# Mutating a minibinder against ribosomal protein eL33

The target is the archaeal large ribosomal subunit protein eL33.

Target sequence: MKARITNFRGSRRIKTGNQMILEIEGIDSKEKAEKIIGKTVSWTAPGKKKTTIKGKVSAVHGNSGAVRAVFEKGLPGQAIGQEVKIE

Starting binder: ESEERRRLRKLVEERMKMLVEEYRKGNFNIFYSVLDENQNFFHRVAKKVEGSSGEFYRLFDRLERALDRDESDEEVLREMERIENYLLKILEKL

Predicted starting complex, target first:
């Protein structure tokens, strides 16, 4: 399924930049988002060298179906607004 | 029933104590992971006891917003206390 990175989690408190807020296509409620917890998420960097950073969906965020994800490595600021895969 | 309530009360207190400890240490990667684990576990308790998790999630959303807005440590700790008090209160129904 497809999702989009909307922001870094924790504002300035998480210096590694590896926790993100995701909006998931077709998921518009907490109940639907709960079923996504634990799934693998993948972000692929744009450009010639297609580096992929993986993570996991960790919890529901907010009331409208957003989720929190913890990635294995920090993501660059340019990742905001980019698409990720959830599988 | 009384034994399960007593066990869950102890678990709430222990998990919330750990959350406060990680917050005070400034280990925010750990803090946010512990917060998510607590949210994932206790929303199911709230749903079982009250038939819904709406109020539970509302309280956790308040804490997340306080953190995002860089509110004072006192205000953040107060929001954690509100969550703990809510959890202990709903367990009285168990």
């Amino acid at each position: 399924m497809k999702a989009r990175i909307t922001n870094f989690r924790g504002s300035r408190r998480i210096k590694t930049g590896n926790q993100m807020i995701l909006e998931i296509e077709g998921i518009d409620s907490k109940e639907k988002a709960e079923k996504i917890i634990g799934k693998t998420v993948s972000w692929t960097a744009p450009g010639k060298k297609k580096t992929t950073i993986k993570g996991k969906v960790s919890a529901v965020h907010g009331n409208s179906g957003a989720v929190r994800a913890v990635f294995e490595k920090g993501l660059p600021g340019q990742a905001i607004g980019q698409e990720v895969k959830i599988e | 029933e009384s034994e399960e309530r007593r066990r869950l009360r102890k678990l709430v207190e222990e998990r919330m104590k750990m959350l406060v400890e990680e917050y005070r240490k400034g280990n925010f990667n750990i803090f946010y992971s512990v917060l998510d684990e607590n949210q994932n576990f206790f929303h199911r308790v709230a749903k079982k006891v009250e038939g819904s998790s709406g109020e539970f999630y509302r309280l956790f959303d308040r804490l997340e917003r306080a953190l995002d807005r860089d509110e004072s440590d006192e205000e953040v700790l107060r929001e954690m206390e509100r969550i703990e008090n809510y959890l202990l209160k709903i367990l009285e129904k168990l």

All structures and binding outcomes here are computed predictions, not measurements.

## 1. Y23F+Y32E+Y57H+E64G

The verdict on Y23F+Y32E+Y57H+E64G is a large predicted loss against the starting binder, the initial baseline. In that design, binder Tyr32 rests against target Arg9, Gly10, Arg13 and Ile14, while Tyr23 only grazes target Arg13. On the binder's helix 3, Tyr57 contacts target Lys30 and Glu34, and Glu64 forms salt bridges with target Arg9 and Arg68. The mutant cannot be placed reliably on the target, and no single mutation can be blamed.

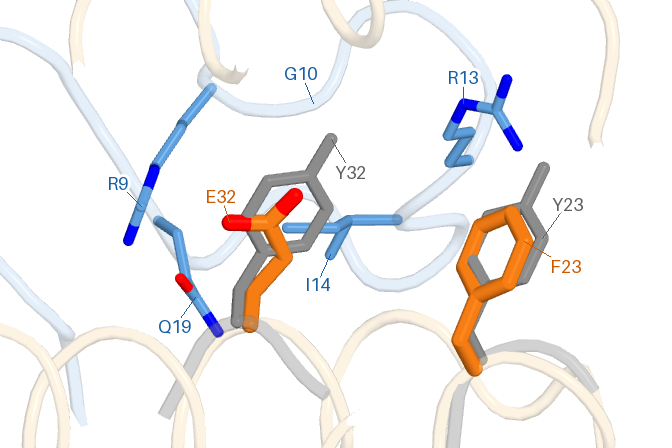
Y32E and Y23F overlaid on the baseline pose near target Arg9, Gly10, Arg13 and Ile14, with old side chains gray, new ones orange and target residues blue. In every panel, a dashed line is a polar contact in that particular model; the text goes by what most predictions agree on, which may be fewer bonds.

## 2. Y23L+Q39M

With Y23L+Q39M, the binder is expected to bind far less avidly than the baseline. Gln39, on helix 2, hydrogen-bonds to the target's Val60 backbone and Arg68. Methionine lacks the amide for this, which may explain why no dependable complex emerges, though the helix 1 mutation could contribute.

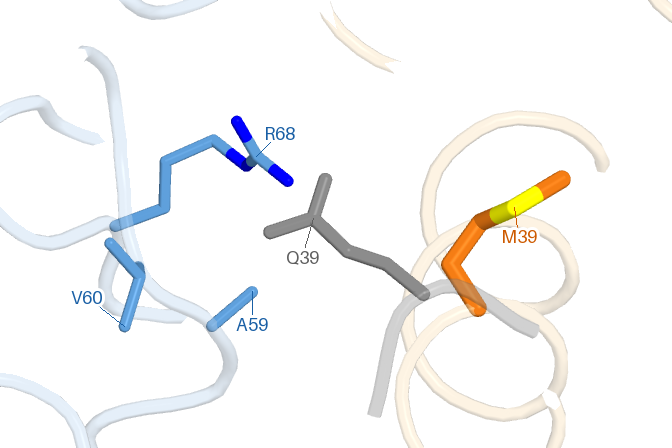
Q39M beside target Ala59, Val60 and Arg68.

## 3. Y57E

Y57E is predicted to be highly unfavorable for binding. Tyr57 lies against target Lys30 and hydrogen-bonds to target Glu34. Glutamate removes the ring and would put one acid near another, plausible reasons why the mutant finds no convincing fit.

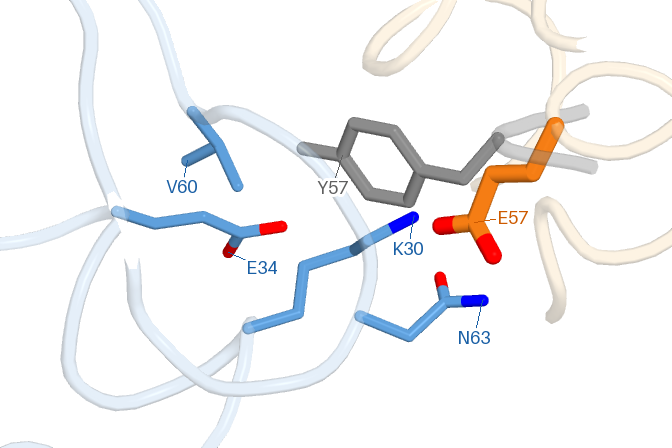
Y57E with target Lys30, Glu34, Val60 and Asn63.

## 4. L35D

For L35D, the computed verdict is a large loss. Leu35, on helix 2, only brushes target Arg9, so its contacts do not explain the mutant's uncertain placement. A charge here may disturb the binder's own fold.

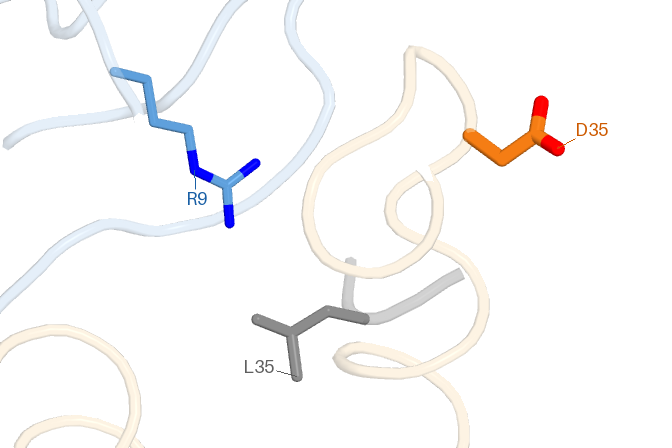
L35D overlaid on the baseline pose near target Arg9.

## 5. F28M

The F28M mutant is predicted to bind more avidly and becomes the baseline. On helix 2, Phe28 leans on target Arg13, whereas Met28 meets target Ile14. A flexible, nonpolar side chain may adapt better to this loop. Nearby, binder Asn29 trades its hydrogen bond to target Thr16 for packing, and binder Tyr32 shifts from target Ile14 to Thr16.

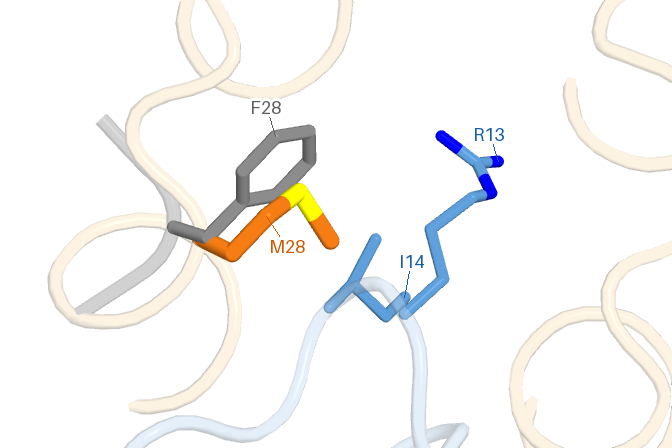
F28M beside target Arg13 and Ile14.

## 6. D36Y+D70V

D36Y+D70V is modelled as highly unfavorable. Asp36, on helix 2, pairs with target Arg9 and Arg68 and hydrogen-bonds to target Ser58, while Asp70, in a binder loop, pairs with target Arg13. Removing both acids probably leaves these arginines short of partners, and no reliable binding mode remains.

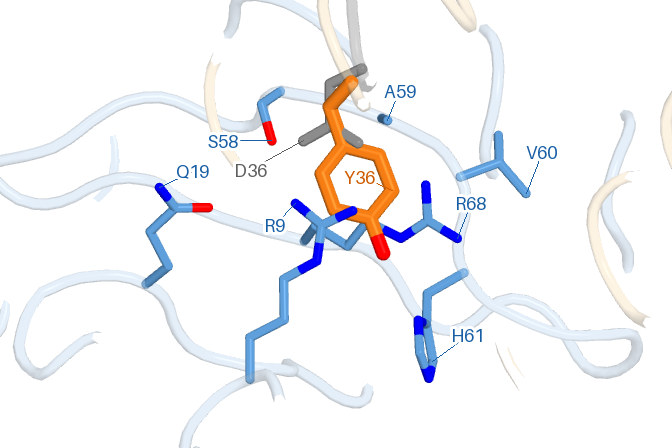
D36Y overlaid on the baseline pose near target Arg9, Ser58, Ala59 and Arg68.

## 7. E64D

The verdict on E64D is a predicted loss. Aspartate keeps the salt bridges to target Arg9 and Arg68 but gives up packing against target His61. Elsewhere, binder Asp61 loses its bridge to target Lys30 as binder Lys47 gains one to target Glu34. With the charge unchanged, glutamate's extra reach seems to matter.

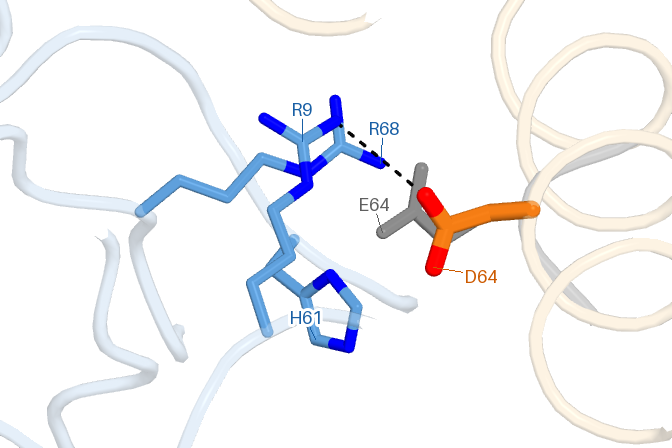
E64D with target Arg9, His61 and Arg68.

## 8. Y57L

With Y57L, the binder is expected to bind less avidly than the baseline. Leucine still touches target Lys30 but loses tyrosine's contact with target Val60 and hydrogen bond to target Glu34. The penalty is milder than for glutamate, suggesting that nonpolar bulk does part of tyrosine's job.

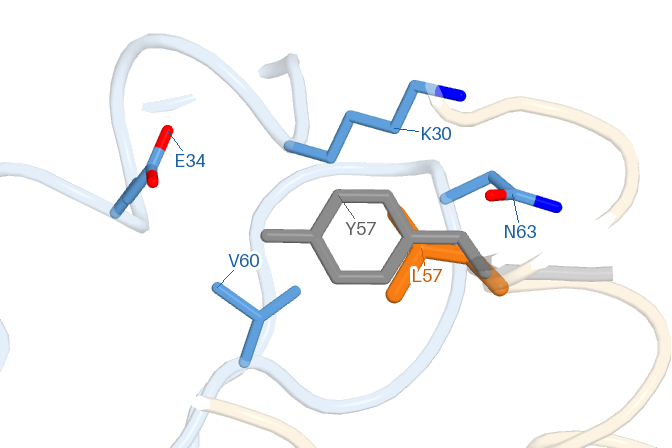
Y57L with target Lys30, Glu34, Val60 and Asn63.

## 9. E14K

E14K is predicted to be neutral for binding and is not kept. Neither side chain at this helix 1 position steadily touches the target, which fits the indifference to charge reversal.

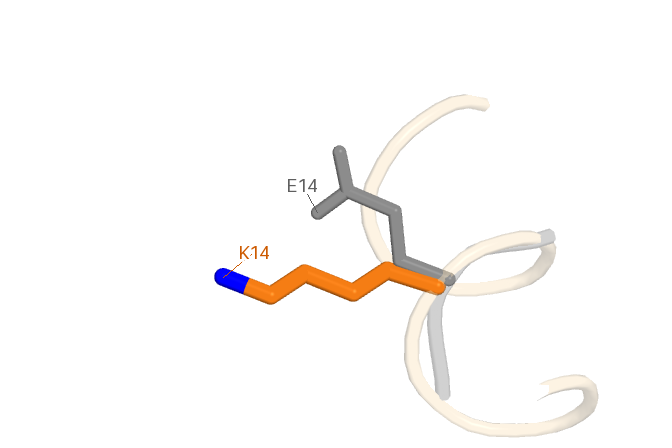
E14K, with no target residue close enough to draw.

## 10. D61N+D70E

For D61N+D70E, the computed verdict is a loss. On helix 3, position 61 exchanges a salt bridge with target Lys30 for a hydrogen bond to target Asn63. Glu70 keeps its charge but only skims target Arg12 and Arg13, losing Asp70's bridge. Either broken ion pair could be responsible.

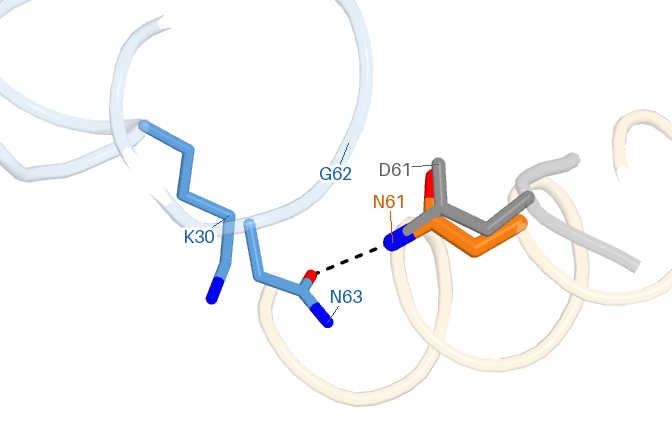
D61N near target Lys30, Gly62 and Asn63.

## 11. Y32N+D70Q

The Y32N+D70Q mutant is predicted to bind far less avidly. Tyr32, on helix 2, covers target Arg9, Gly10 and Thr16, a surface asparagine is probably too small to span. Neutral Gln70 cannot form Asp70's salt bridge to target Arg13. Both mutations affect the same target loop, and the complex becomes ill-defined.

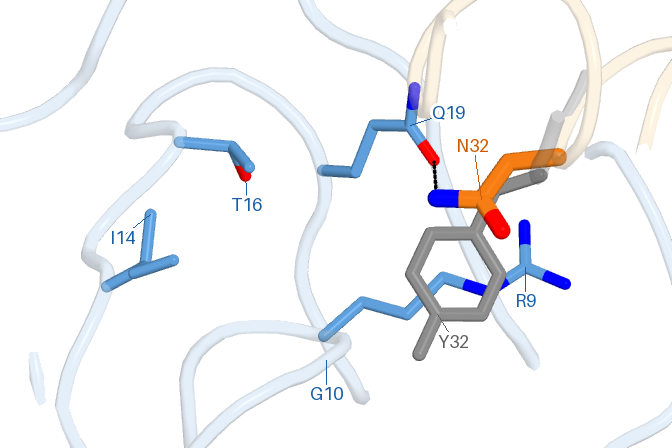
Y32N with target Arg9, Gly10, Ile14 and Thr16.

## 12. G54D+V76I

G54D+V76I is modelled as favorable, and both mutations enter the baseline. Gly54, on helix 3, has no steady partner, but Asp54 forms a salt bridge with target Lys30, despite the like charge of target Glu31 nearby. Position 76, on helix 4, makes no lasting contact before or after. The new bridge is a plausible cause, although neither mutation is tested alone.

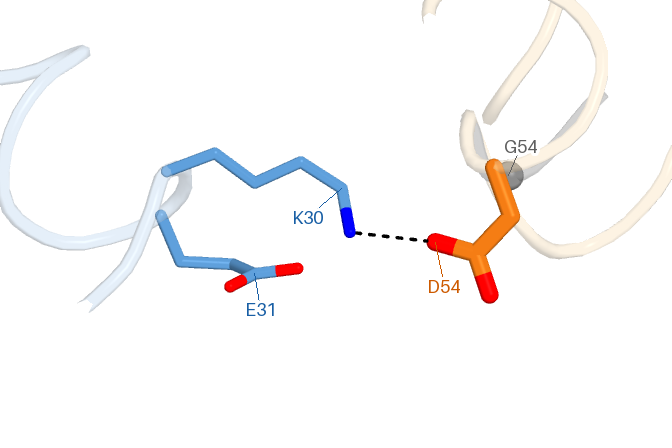
G54D beside target Lys30 and Glu31.

## 13. R15Y+F60M

The verdict on R15Y+F60M is a predicted gain, and the pair is carried forward. Neither position 15 on helix 1 nor position 60 on helix 3 steadily engages the target in either design. Contacts do not explain the result; altered packing within the binder is one possibility.

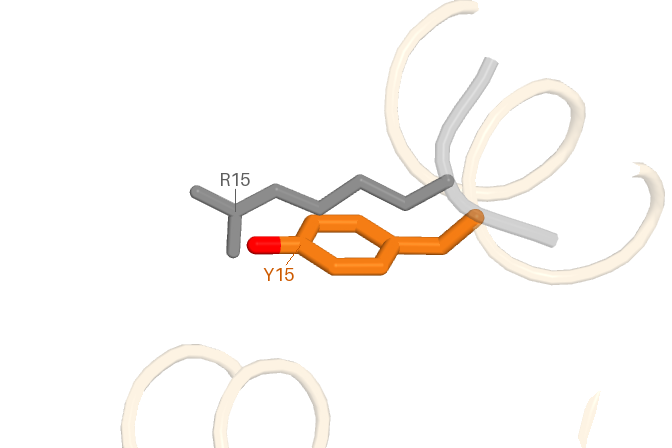
R15Y, with no target residue within drawing range.

## 14. E14K+I30E+S33I+E92K

With E14K+I30E+S33I+E92K, the binder is expected to bind more avidly, and it becomes the baseline. Ile33, on helix 2, grazes target Gln19 as serine does, and the other mutated positions have no steady target partner. Binder Asn29 regains a backbone hydrogen bond with target Gln19 while losing its bond to target Thr16, and binder Asp70 settles against target Arg13. These shifts offer no clear explanation. E14K alone is neutral in mutant 9, hinting that the gain involves the other mutations.

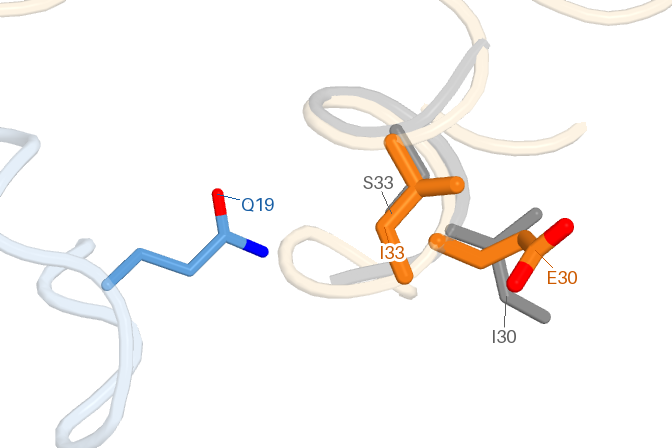
S33I and I30E with target Gln19.

## 15. N40I+Y57N

N40I+Y57N is predicted to be highly unfavorable. Asn40, on helix 2, hydrogen-bonds to the backbone of target Ser58, which an isoleucine side chain cannot do. Asn57 is probably too short to reach across target Lys30, Glu34 and Val60 as tyrosine does. The mutant has no trustworthy placement.

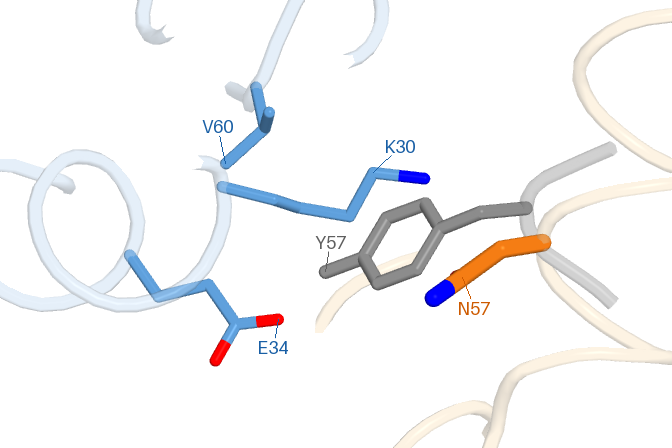
Y57N with target Lys30, Glu34 and Val60.

## 16. I33E+H43L+D54A+D61E

For I33E+H43L+D54A+D61E, the computed verdict is a large loss. Ala54 only brushes target Lys30, giving up Asp54's salt bridge, while binder positions 33, 43 and 61 make glancing contacts both before and after. A role for that bridge agrees with mutant 12, but the other mutations may share the cost.

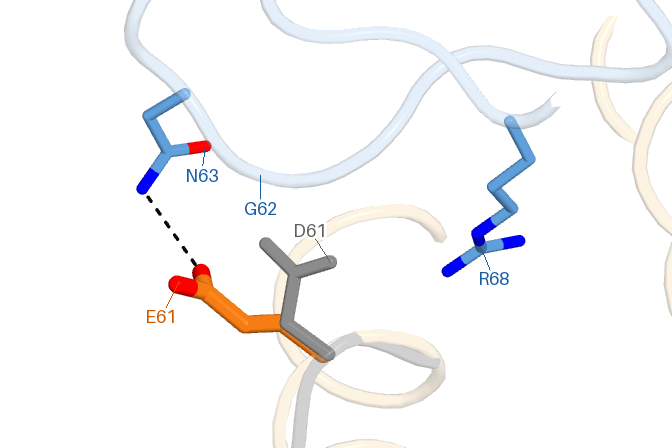
D61E near target Gly62, Asn63 and Arg68.

## 17. Y57E

The Y57E mutant is predicted to bind far less avidly than the present baseline. Without tyrosine against target Lys30, Glu34 and Val60, its placement is again uncertain. The mutations adopted since mutant 3 apparently cannot compensate.

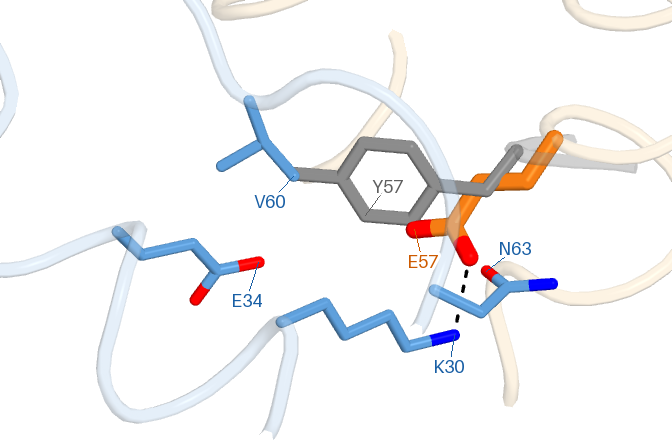
Y57E beside target Lys30, Glu34, Val60 and Asn63.

## 18. D36L+D70L

D36L+D70L is modelled as highly unfavorable. Leucine resembles aspartate in shape but can reproduce neither Asp36's bridges to target Arg9 and Arg68 nor the hydrogen bond Asp70 now makes to target Ser11. No credible complex results, suggesting that shape cannot stand in for polarity here.

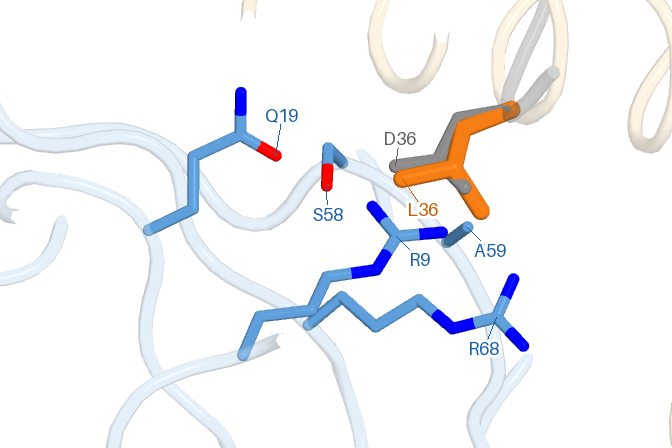
D36L overlaid on the baseline pose near target Arg9, Ser58, Ala59 and Arg68.

## 19. D36Y+D70L

The verdict on D36Y+D70L is a large predicted loss. Tyr36 offers a hydroxyl but no charge for target Arg9 and Arg68, and Leu70 has no polar group for target Ser11. The binding mode is again unresolved. Because Asp36 always changes together with Asp70, their contributions cannot be separated.

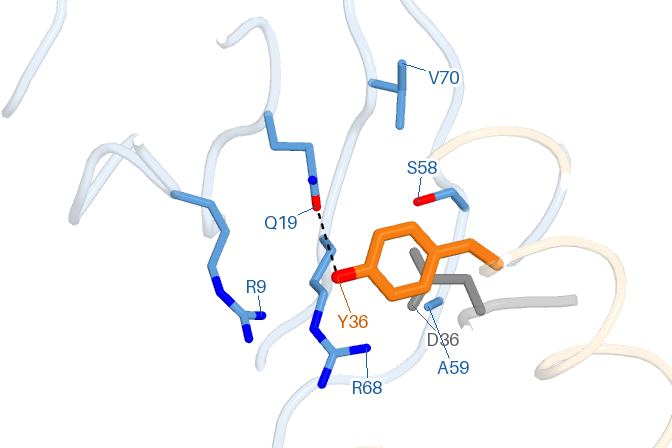
D36Y with target Arg9, Ser58, Ala59 and Arg68.

## The resulting design

The best design is mutant 14, which carries E14K+R15Y+F28M+I30E+S33I+G54D+F60M+V76I+E92K. It is predicted to bind far better than the starting binder, through a confidently modelled interface.

Final binder: ESEERRRLRKLVEKYMKMLVEEYRKGNMNEFYIVLDENQNFFHRVAKKVEGSSDEFYRLMDRLERALDRDESDEEILREMERIENYLLKILKKL

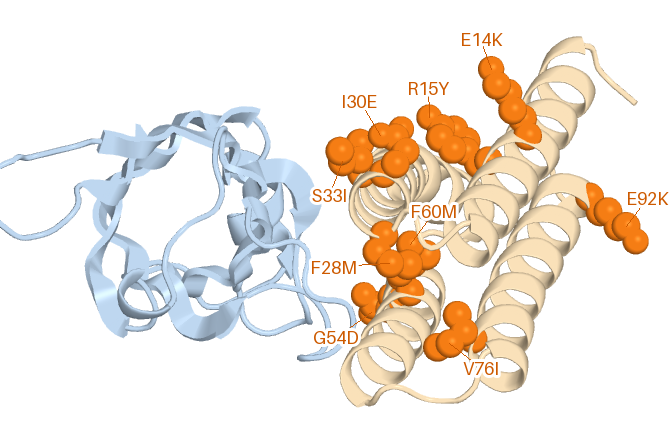
The final complex, with the target pale blue, the binder pale orange and side chains that differ from the start as orange spheres.

## What this target wants from a binder

The predictions favor acids facing the target's basic residues: binder Asp36 and Glu64 against target Arg9 and Arg68, and binder Asp54 against target Lys30. Length appears to count too, since glutamate outperforms aspartate at position 64.

Along the target loop from Arg9 to Thr16, the favored binder offers flexible Met28, aromatic Tyr32, polar Asn29 and acidic Asp70. Its Gln39 and Asn40 amides hydrogen-bond to the target's strand backbone, and its Tyr57 combines broad packing with a hydrogen bond to target Glu34. Among these positions, only 28, 57 and 64 are tested singly; the other preferences rest on contacts and combined mutations.

The predictions disfavor replacing binder Tyr57, especially with glutamate, putting aspartate in place of binder Leu35, and exchanging the interface acids or amides for nonpolar side chains. Positions with no steady target contact remain worth varying, since they can also improve predicted binding.